A protein surface that mixes charged and nonpolar side chains poses a double problem: a binder must cover the greasy patches without stripping water from charges it cannot pair. The target here, a phage head-tail connector protein from the Bacillus subtilis group, presents such a surface across its helices and an adjoining loop.

Target sequence: MQSLVNVKTLIPIKKDDVSKDDILILLIKRAEETVLGYCNLDELKPGMLSIVEDIAIIYYRNRRVQNLKGQTKGSLSETYRDDLPPTIYKRLNRFRRLKMA

Starting antibody Fv: VH: EVQLVESGGGLVQPGGSLKLSCAASGFTFSDYYMNWVRQAPGKGLEWVARIDTKAYNYDTYYADSVKDRFTISRDDSKNTAYLQMNNLKTEDTAVYYCARTSPFELGPFRYWGQGTLVTVSS VL: QTVVTQEPSLTVSPGGTVTLTCGSSTGAITAADTINWVQQKPGQAPRGLIGSISHKFSGTPARFSGSLLGGKAALTLSGVQPEDEAEYYCLLSGYYYQVFGGGTKLTVL

Predicted starting complex, target first:
Amino acid sequence: MQSLVNVKTLIPIKKDDVSKDDILILLIKRAEETVLGYCNLDELKPGMLSIVEDIAIIYYRNRRVQNLKGQTKGSLSETYRDDLPPTIYKRLNRFRRLKMA
Amino acid sequence: EVQLVESGGGLVQPGGSLKLSCAASGFTFSDYYMNWVRQAPGKGLEWVARIDTKAYNYDTYYADSVKDRFTISRDDSKNTAYLQMNNLKTEDTAVYYCARTSPFELGPFRYWGQGTLVTVSS
Amino acid sequence: QTVVTQEPSLTVSPGGTVTLTCGSSTGAITAADTINWVQQKPGQAPRGLIGSISHKFSGTPARFSGSLLGGKAALTLSGVQPEDEAEYYCLLSGYYYQVFGGGTKLTVL
Repeated sequence: MQSLVNVKTLIPIKKDDVSKDDILILLIKRAEETVLGYCNLDELKPGMLSIVEDIAIIYYRNRRVQNLKGQTKGSLSETYRDDLPPTIYKRLNRFRRLKMA
Repeated sequence: EVQLVESGGGLVQPGGSLKLSCAASGFTFSDYYMNWVRQAPGKGLEWVARIDTKAYNYDTYYADSVKDRFTISRDDSKNTAYLQMNNLKTEDTAVYYCARTSPFELGPFRYWGQGTLVTVSS
Repeated sequence: QTVVTQEPSLTVSPGGTVTLTCGSSTGAITAADTINWVQQKPGQAPRGLIGSISHKFSGTPARFSGSLLGGKAALTLSGVQPEDEAEYYCLLSGYYYQVFGGGTKLTVL
């Protein structure tokens, strides 16, 4: 819920314009899943909130570009993983837990 | 490990007041929202209140059934959340649990306390 | 006022499969909704099992899975164990509110 307010402010979308809320919530959830998977964590850390929000905004803007081109997209999570800037991964690395056998 | 321990329950007459405490440990308390959830004997869970973090101005939210009678608060220096209950009614009789949540969509209501019993009886 | 509806009780044999459902009075539940599943064993405090429809917490046994089914949230137990006998609550999180379902009492016979 708070990430929805923050993401709308940063895009921007007016606070009382709820027309995009459902898709933004979905993209925030997918951003959270991306961070958990990349960092090999089962719980998000408070310092990750702005990173999650930035990823959700990237997903939102990329989705708008694809819709304008009229393309039908496949799996959304696969597409977004390929589109993230290197600087996002650099910010995540301090939280990343290594997998050990 | 994340721990939440409620206290302050007891027997009180209708119209009385009680203040519950939820002591937290094993995590950075100031980074998490705190919630109260209650369970009347033999009944289901009912959300009661939430208080946000300092970053979100300590905003508070209440179920309609307790609005204007209950006040949620927190003291980040003591790692403790509180529920001030005023003008208690017999239907407020329940076990009161605290649970932490966060601004993230994944993982809310994972960790709960053991509960404290409030009995409102004449 | 939003009402969240669950089956009041279900029975399953050990090793069987059961699906609990969670519906909303405001309409079909979609992937944009925030639905959590909470387990409460007899005489114990609740614990979270599933965050946001299908996200399992690390302590949640593999036999539990969350999904959407026909406009409802669903919790499926495959290979049910006797210790799964409990009350299961779904929680729908709204903008300013949290609404628990009435709970499903799962009996393992």

Binder residues carry H: for the heavy chain or L: for the light chain, and target residues have no prefix. Numbering is sequential along each chain. Every structure and outcome below is computed, with nothing measured in a laboratory. Each design is built from and compared with the baseline, the best design so far.

## Design 1

Swapping H:Tyr56 to Asp and L:Ser54 to Thr gives a worse predicted binder. In CDR-H2, H:Tyr56 rests against the target's Gln2, while L:Ser54 has no consistent partner. The variant cannot be placed reliably on the target, so loss of the ring's contact is only a possible explanation.

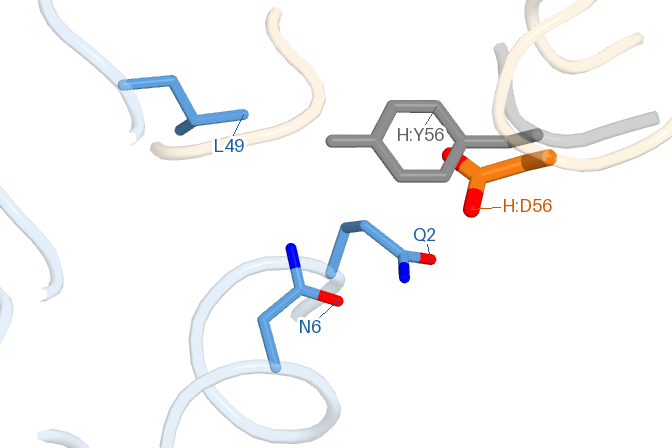
H:Tyr56 to Asp, overlaid on the baseline pose, with the old side chain gray, the new one orange, and target Gln2, Asn6 and Leu49 blue. The close-ups each come from a single predicted structure, whose polar contacts are dashed; the text counts only contacts that most of the models share.

## Design 2

The binder is altered by H:Leu106 to Phe and L:Thr34 to Ser, and its predicted grip loosens. H:Leu106, in CDR-H3, lies against Glu32 and Glu33 and hydrogen-bonds to Glu32 through its backbone. L:Thr34 only grazes Lys29. A rigid ring may fit poorly against this helix, but no dependable pose emerges to show it.

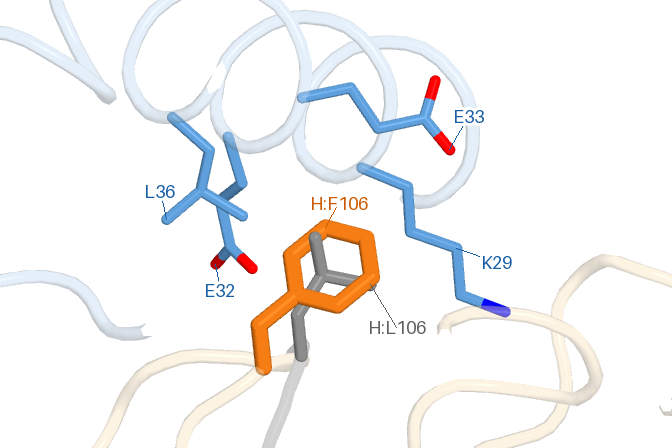
H:Leu106 to Phe, beside target Lys29, Glu32, Glu33 and Leu36.

## Design 3

With H:Pro103 to Met and H:Arg110 to Tyr, predicted binding is impaired. In the baseline, the proline constrains CDR-H3 and touches Leu49, and the arginine forms a salt bridge with Asp42. The new contacts are uncertain. Methionine frees the backbone and tyrosine removes the positive charge, so either could be responsible.

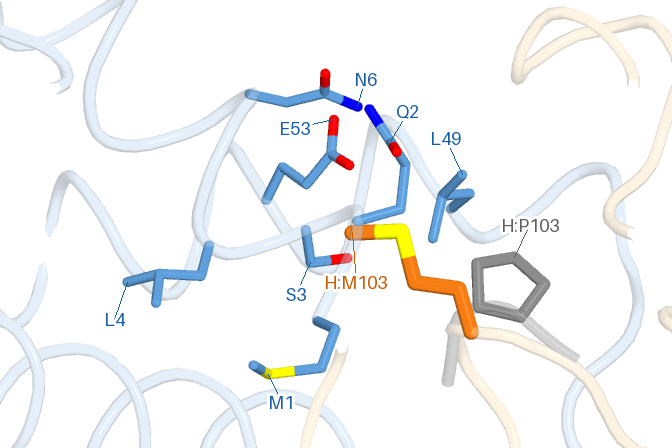
H:Pro103 to Met, overlaid on the baseline pose near target Met1, Gln2 and Leu49.

## Design 4

Consider H:Asp31 to Ile with H:Tyr111 to Asp. Computed affinity falls far below the baseline. H:Asp31 sits against Pro46, and H:Tyr111 brushes Glu43. The variant has no trustworthy pose, although a new carboxylate near the acidic Asp42 and Glu43 would plausibly be repelled.

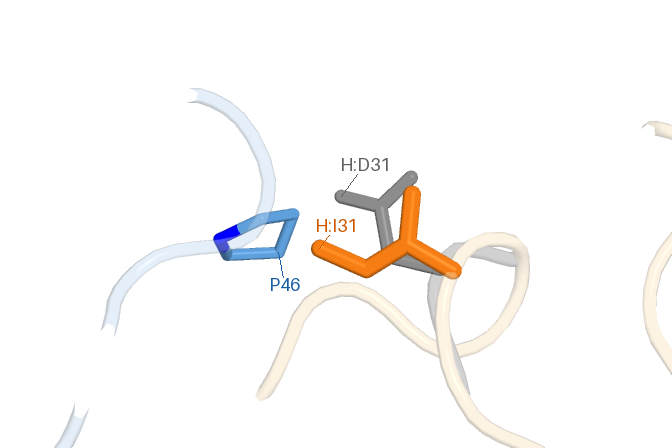
H:Asp31 to Ile, overlaid on the baseline pose beside target Pro46.

## Design 5

Swapping H:Glu105 to Leu and L:Ser54 to Thr gives a far better predicted binder. The CDR-H3 glutamate hydrogen-bonds to the backbone of Met1 and lies against Lys29 and Glu32. Leucine gives up that bond, keeps both neighbours and the backbone hydrogen bond to Glu32, and also reaches Ile28.

A nonpolar side chain probably suits Ile28 and avoids placing an acid beside Glu32. L:54 has no stable contact before or after, though its share is not isolated. Both swaps enter the baseline.

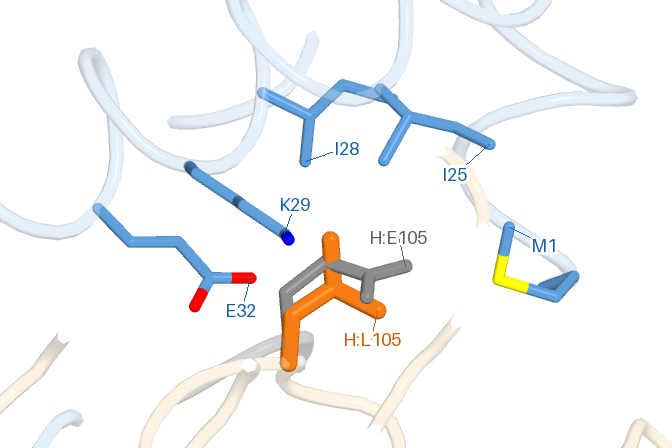
H:Glu105 to Leu, among target Met1, Ile25, Ile28, Lys29 and Glu32.

## Design 6

The binder is altered by H:Phe104 to Tyr alone, and its modelled grip is greatly loosened. This CDR-H3 phenylalanine nestles among Glu32, Leu44, Lys45, Pro46, Met48 and Leu49. Tyrosine adds only a hydroxyl, yet leaves the complex without a reliable arrangement. The largely nonpolar pocket may offer that group neither room nor a partner.

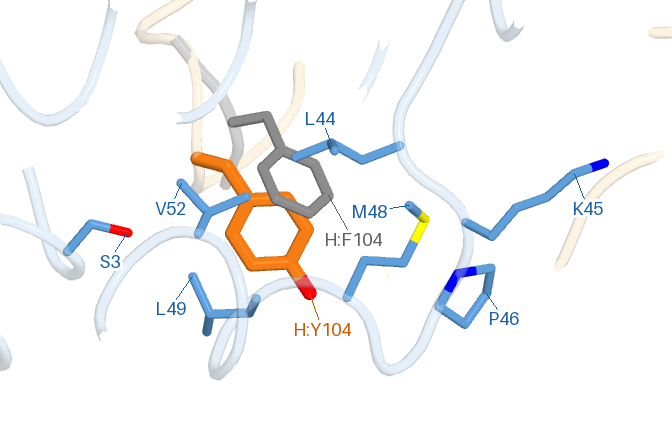
H:Phe104 to Tyr, among target Leu44, Pro46, Met48, Leu49 and Val52.

## Design 7

With H:Gly107 to Asn, predicted binding is improved. Neither residue makes a steady target contact here, but the neighbours shift. H:Pro103 gains Gln2, H:Phe104 gains Val52 and H:Leu105 gains Met1. Meanwhile H:Leu106 loses its packing against Glu32 and Glu33, and L:Ser52 its hydrogen bond to Lys29. Asparagine is less flexible than glycine and may act by reshaping CDR-H3. The swap is carried forward.

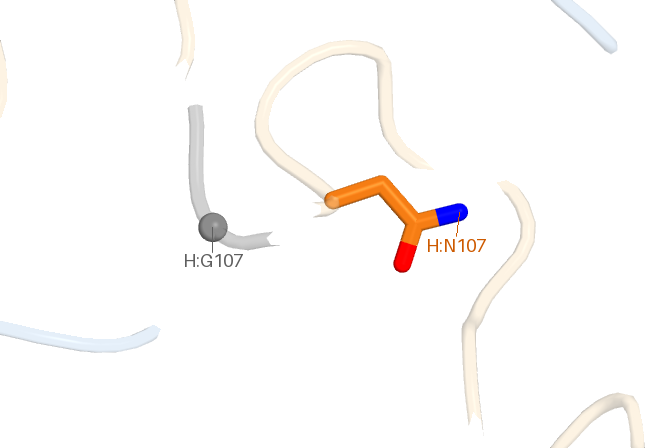
H:Gly107 to Asn, with no target residue near enough to draw.

## Design 8

Consider H:Phe104 to Leu with L:Tyr95 to Pro. Expected affinity is sharply lowered. Leucine retains Leu44, Leu49 and Val52 and touches Glu32, but loses Lys45, Pro46 and Met48. In CDR-L3, the tyrosine covers Met1 and Val5 and hydrogen-bonds to Gln2, whereas proline scarcely reaches Met1. Both swaps thin the interface, so neither can take all the blame.

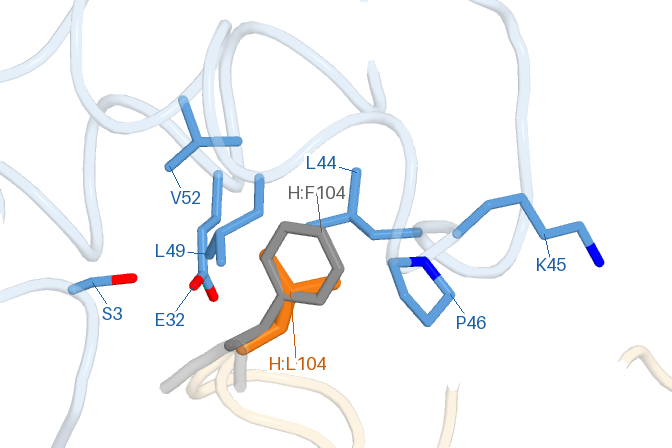
H:Phe104 to Leu, among target Glu32, Leu44, Pro46, Leu49 and Val52.

## Design 9

Swapping H:Leu105 to Arg gives a far worse predicted binder. Arginine keeps Met1, Ile25 and the backbone bond to Glu32 but loses Ile28. Among other shifts, the backbones of L:Ala31 and L:Asp33 release Lys29, while that of L:Ser52 bonds to it. A long, charged side chain seems ill suited to this nonpolar patch beside a lysine.

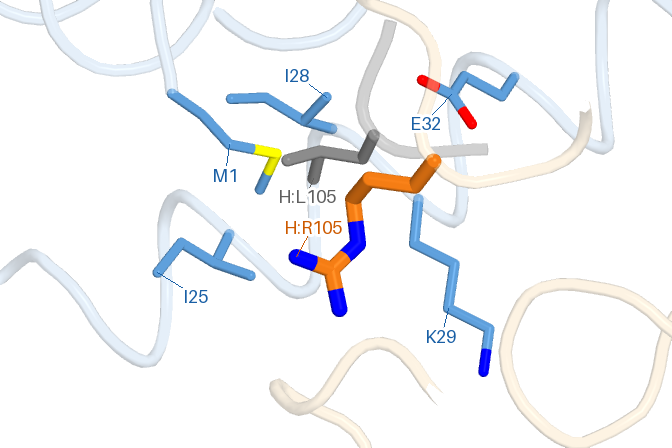
H:Leu105 to Arg, among target Met1, Ile25, Ile28, Lys29 and Glu32.

## Design 10

The binder is altered by H:Thr53 to Ser and H:Leu105 to Glu, and its predicted grip becomes much looser. H:53 has no regular partner in either form. Glutamate regains its bond to the Met1 backbone and touches Ile28, Lys29 and Glu32, but loses Ile25, while H:Phe104 loses Val52. Since contacts remain plentiful, the cost may lie in burying a charge. That agrees with Designs 5 and 9, although the serine could contribute.

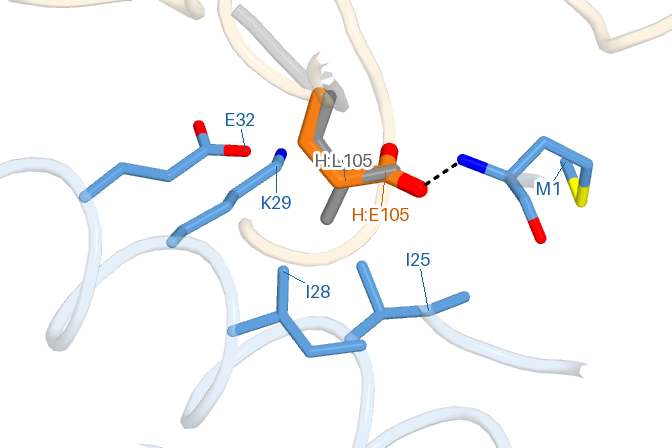
H:Leu105 to Glu, among target Met1, Ile25, Ile28, Lys29 and Glu32.

## Design 11

With H:Leu105 to Arg and H:Arg110 to Ser, computed binding is severely impaired. The first swap is already costly alone, and the second removes the baseline's salt bridges to Asp42 and Glu43. No convincing pose results, and any added cost of the serine is unresolved.

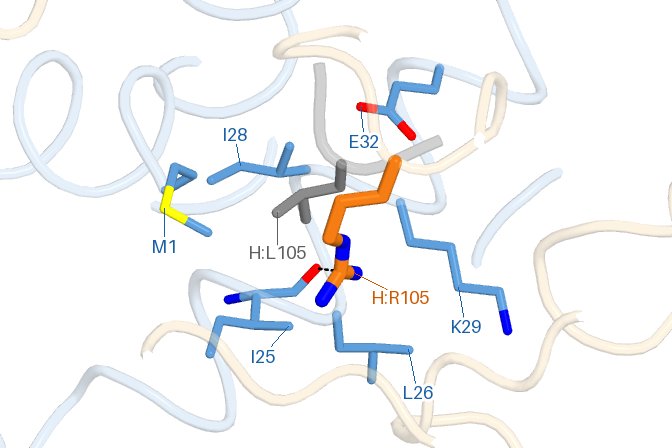
H:Leu105 to Arg, near target Met1, Ile25, Leu26, Ile28 and Lys29.

## Design 12

Consider H:Phe104 to Val with L:Ser93 to Tyr. Predicted affinity is lowered. Valine reaches only Leu44 and Leu49, probably leaving the pocket underfilled. In the light chain, the serine's faint contact with Met1 disappears and L:Tyr95 loses Val5, so both swaps may matter. New packing by H:Leu105 and H:Leu106 against Glu32 does not make up the difference.

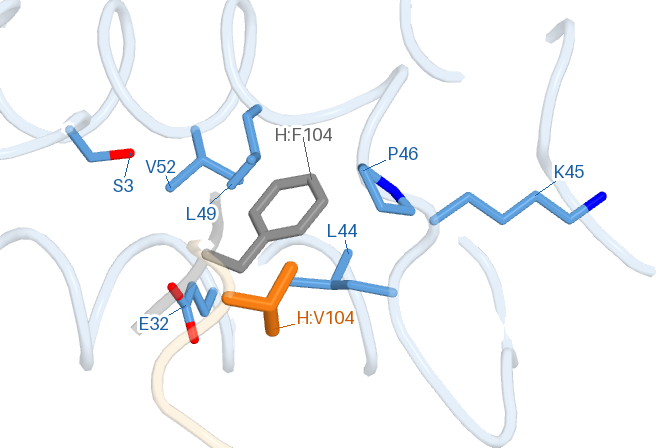
H:Phe104 to Val, among target Leu44, Lys45, Pro46, Leu49 and Val52.

## Design 13

Swapping H:Tyr32 to Met and L:Ala32 to Tyr gives a much worse predicted binder. In CDR-H1, methionine loses the ring's contact with Pro46 and merely skims Glu43. In CDR-L1, the new tyrosine keeps Asp22 and adds Leu26. The loss at Pro46 may outweigh that gain, or the bulkier light-chain residue may itself disturb the fit.

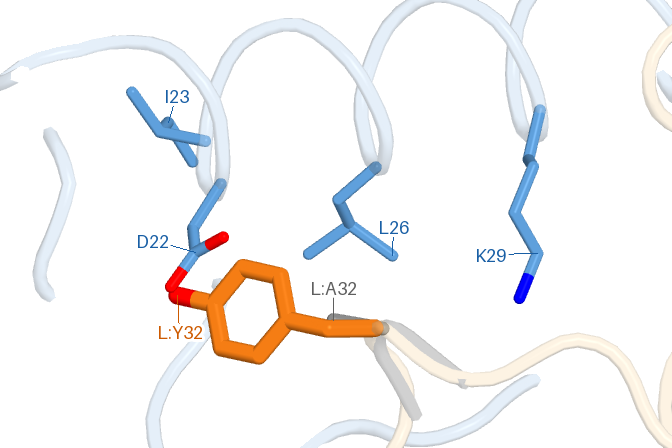
L:Ala32 to Tyr, with the old binder overlaid on the new pose near target Asp22, Ile23, Leu26 and Lys29.

## Design 14

The binder is altered by H:Asp31 to Glu and H:Pro108 to Gly, and its modelled grip tightens. Either acid rests on Pro46, and neither residue at H:108 engages the target consistently, so their own contacts do not explain the gain. Nearby, H:Leu105 picks up packing against Glu32, and H:Leu106 against Lys29 and Glu32, while H:Pro103 leaves Gln2. Glycine may let the loop settle, but the swaps are not tested apart. Both are kept.

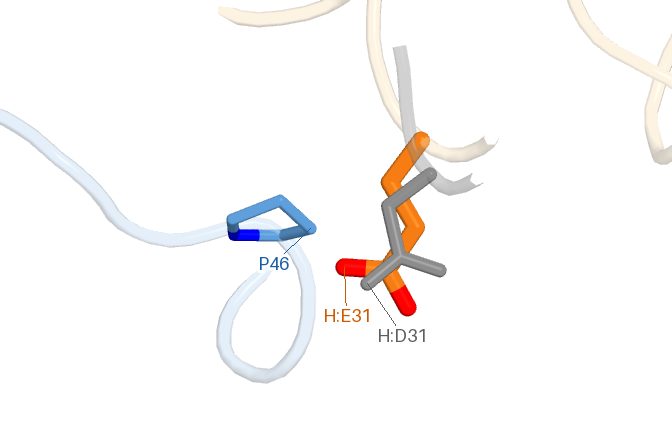
H:Asp31 to Glu, beside target Pro46.

## Design 15

With H:Phe104 to Ser, predicted binding is impaired. Serine hydrogen-bonds to Glu32 and touches Leu44 but abandons Lys45, Pro46, Met48, Leu49 and Val52. The polar bond apparently cannot replace a buried ring, and phenylalanine stays.

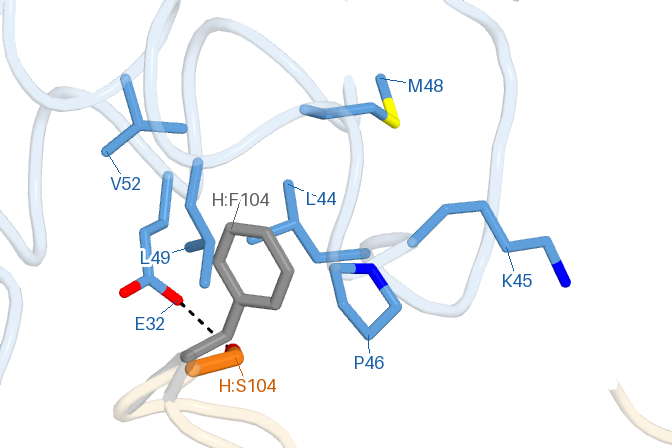
H:Phe104 to Ser, among target Glu32, Leu44, Pro46, Met48, Leu49 and Val52.

## What the target asks of a binder

Design 14 is the best overall and is predicted to bind far better than the start, with a confidently modelled interface. It carries H:Asp31 to Glu, H:Glu105 to Leu, H:Gly107 to Asn, H:Pro108 to Gly and L:Ser54 to Thr.

Final sequence: VH: EVQLVESGGGLVQPGGSLKLSCAASGFTFSEYYMNWVRQAPGKGLEWVARIDTKAYNYDTYYADSVKDRFTISRDDSKNTAYLQMNNLKTEDTAVYYCARTSPFLLNGFRYWGQGTLVTVSS VL: QTVVTQEPSLTVSPGGTVTLTCGSSTGAITAADTINWVQQKPGQAPRGLIGSITHKFSGTPARFSGSLLGGKAALTLSGVQPEDEAEYYCLLSGYYYQVFGGGTKLTVL

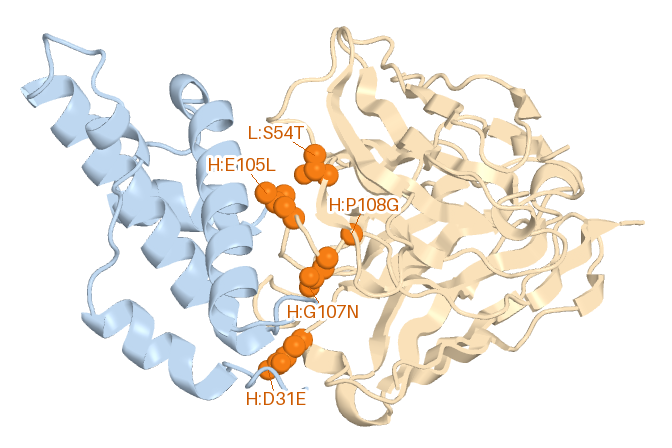
The final complex, with the target pale blue, the binder pale orange and the swapped side chains as orange spheres.

The predictions favor a nonpolar CDR-H3 core: phenylalanine at H:104 in the pocket running from Leu44 to Val52, leucine at H:105 against Met1 and Ile28, and probably leucine at H:106, with both leucine backbones bonded to Glu32. Loop shape also appears to matter. Asparagine is favored over glycine at H:107, and in the final model it touches Glu43 and bonds to the Leu44 backbone. H:Gly108 and H:Glu31 are supported only as a pair.

Around this core, the favored design meets Asp42 and Glu43 with positive charge from H:Arg100 and H:Arg110, and lays the rings of H:Tyr32 on Pro46 and of H:Tyr56 and L:Tyr95 on the target's N-terminus. These preferences are less certain, since H:Arg100 is never varied and the others change only in paired swaps. The predictions argue most clearly against a charge at H:105, and against either a smaller side chain or an added hydroxyl at H:104.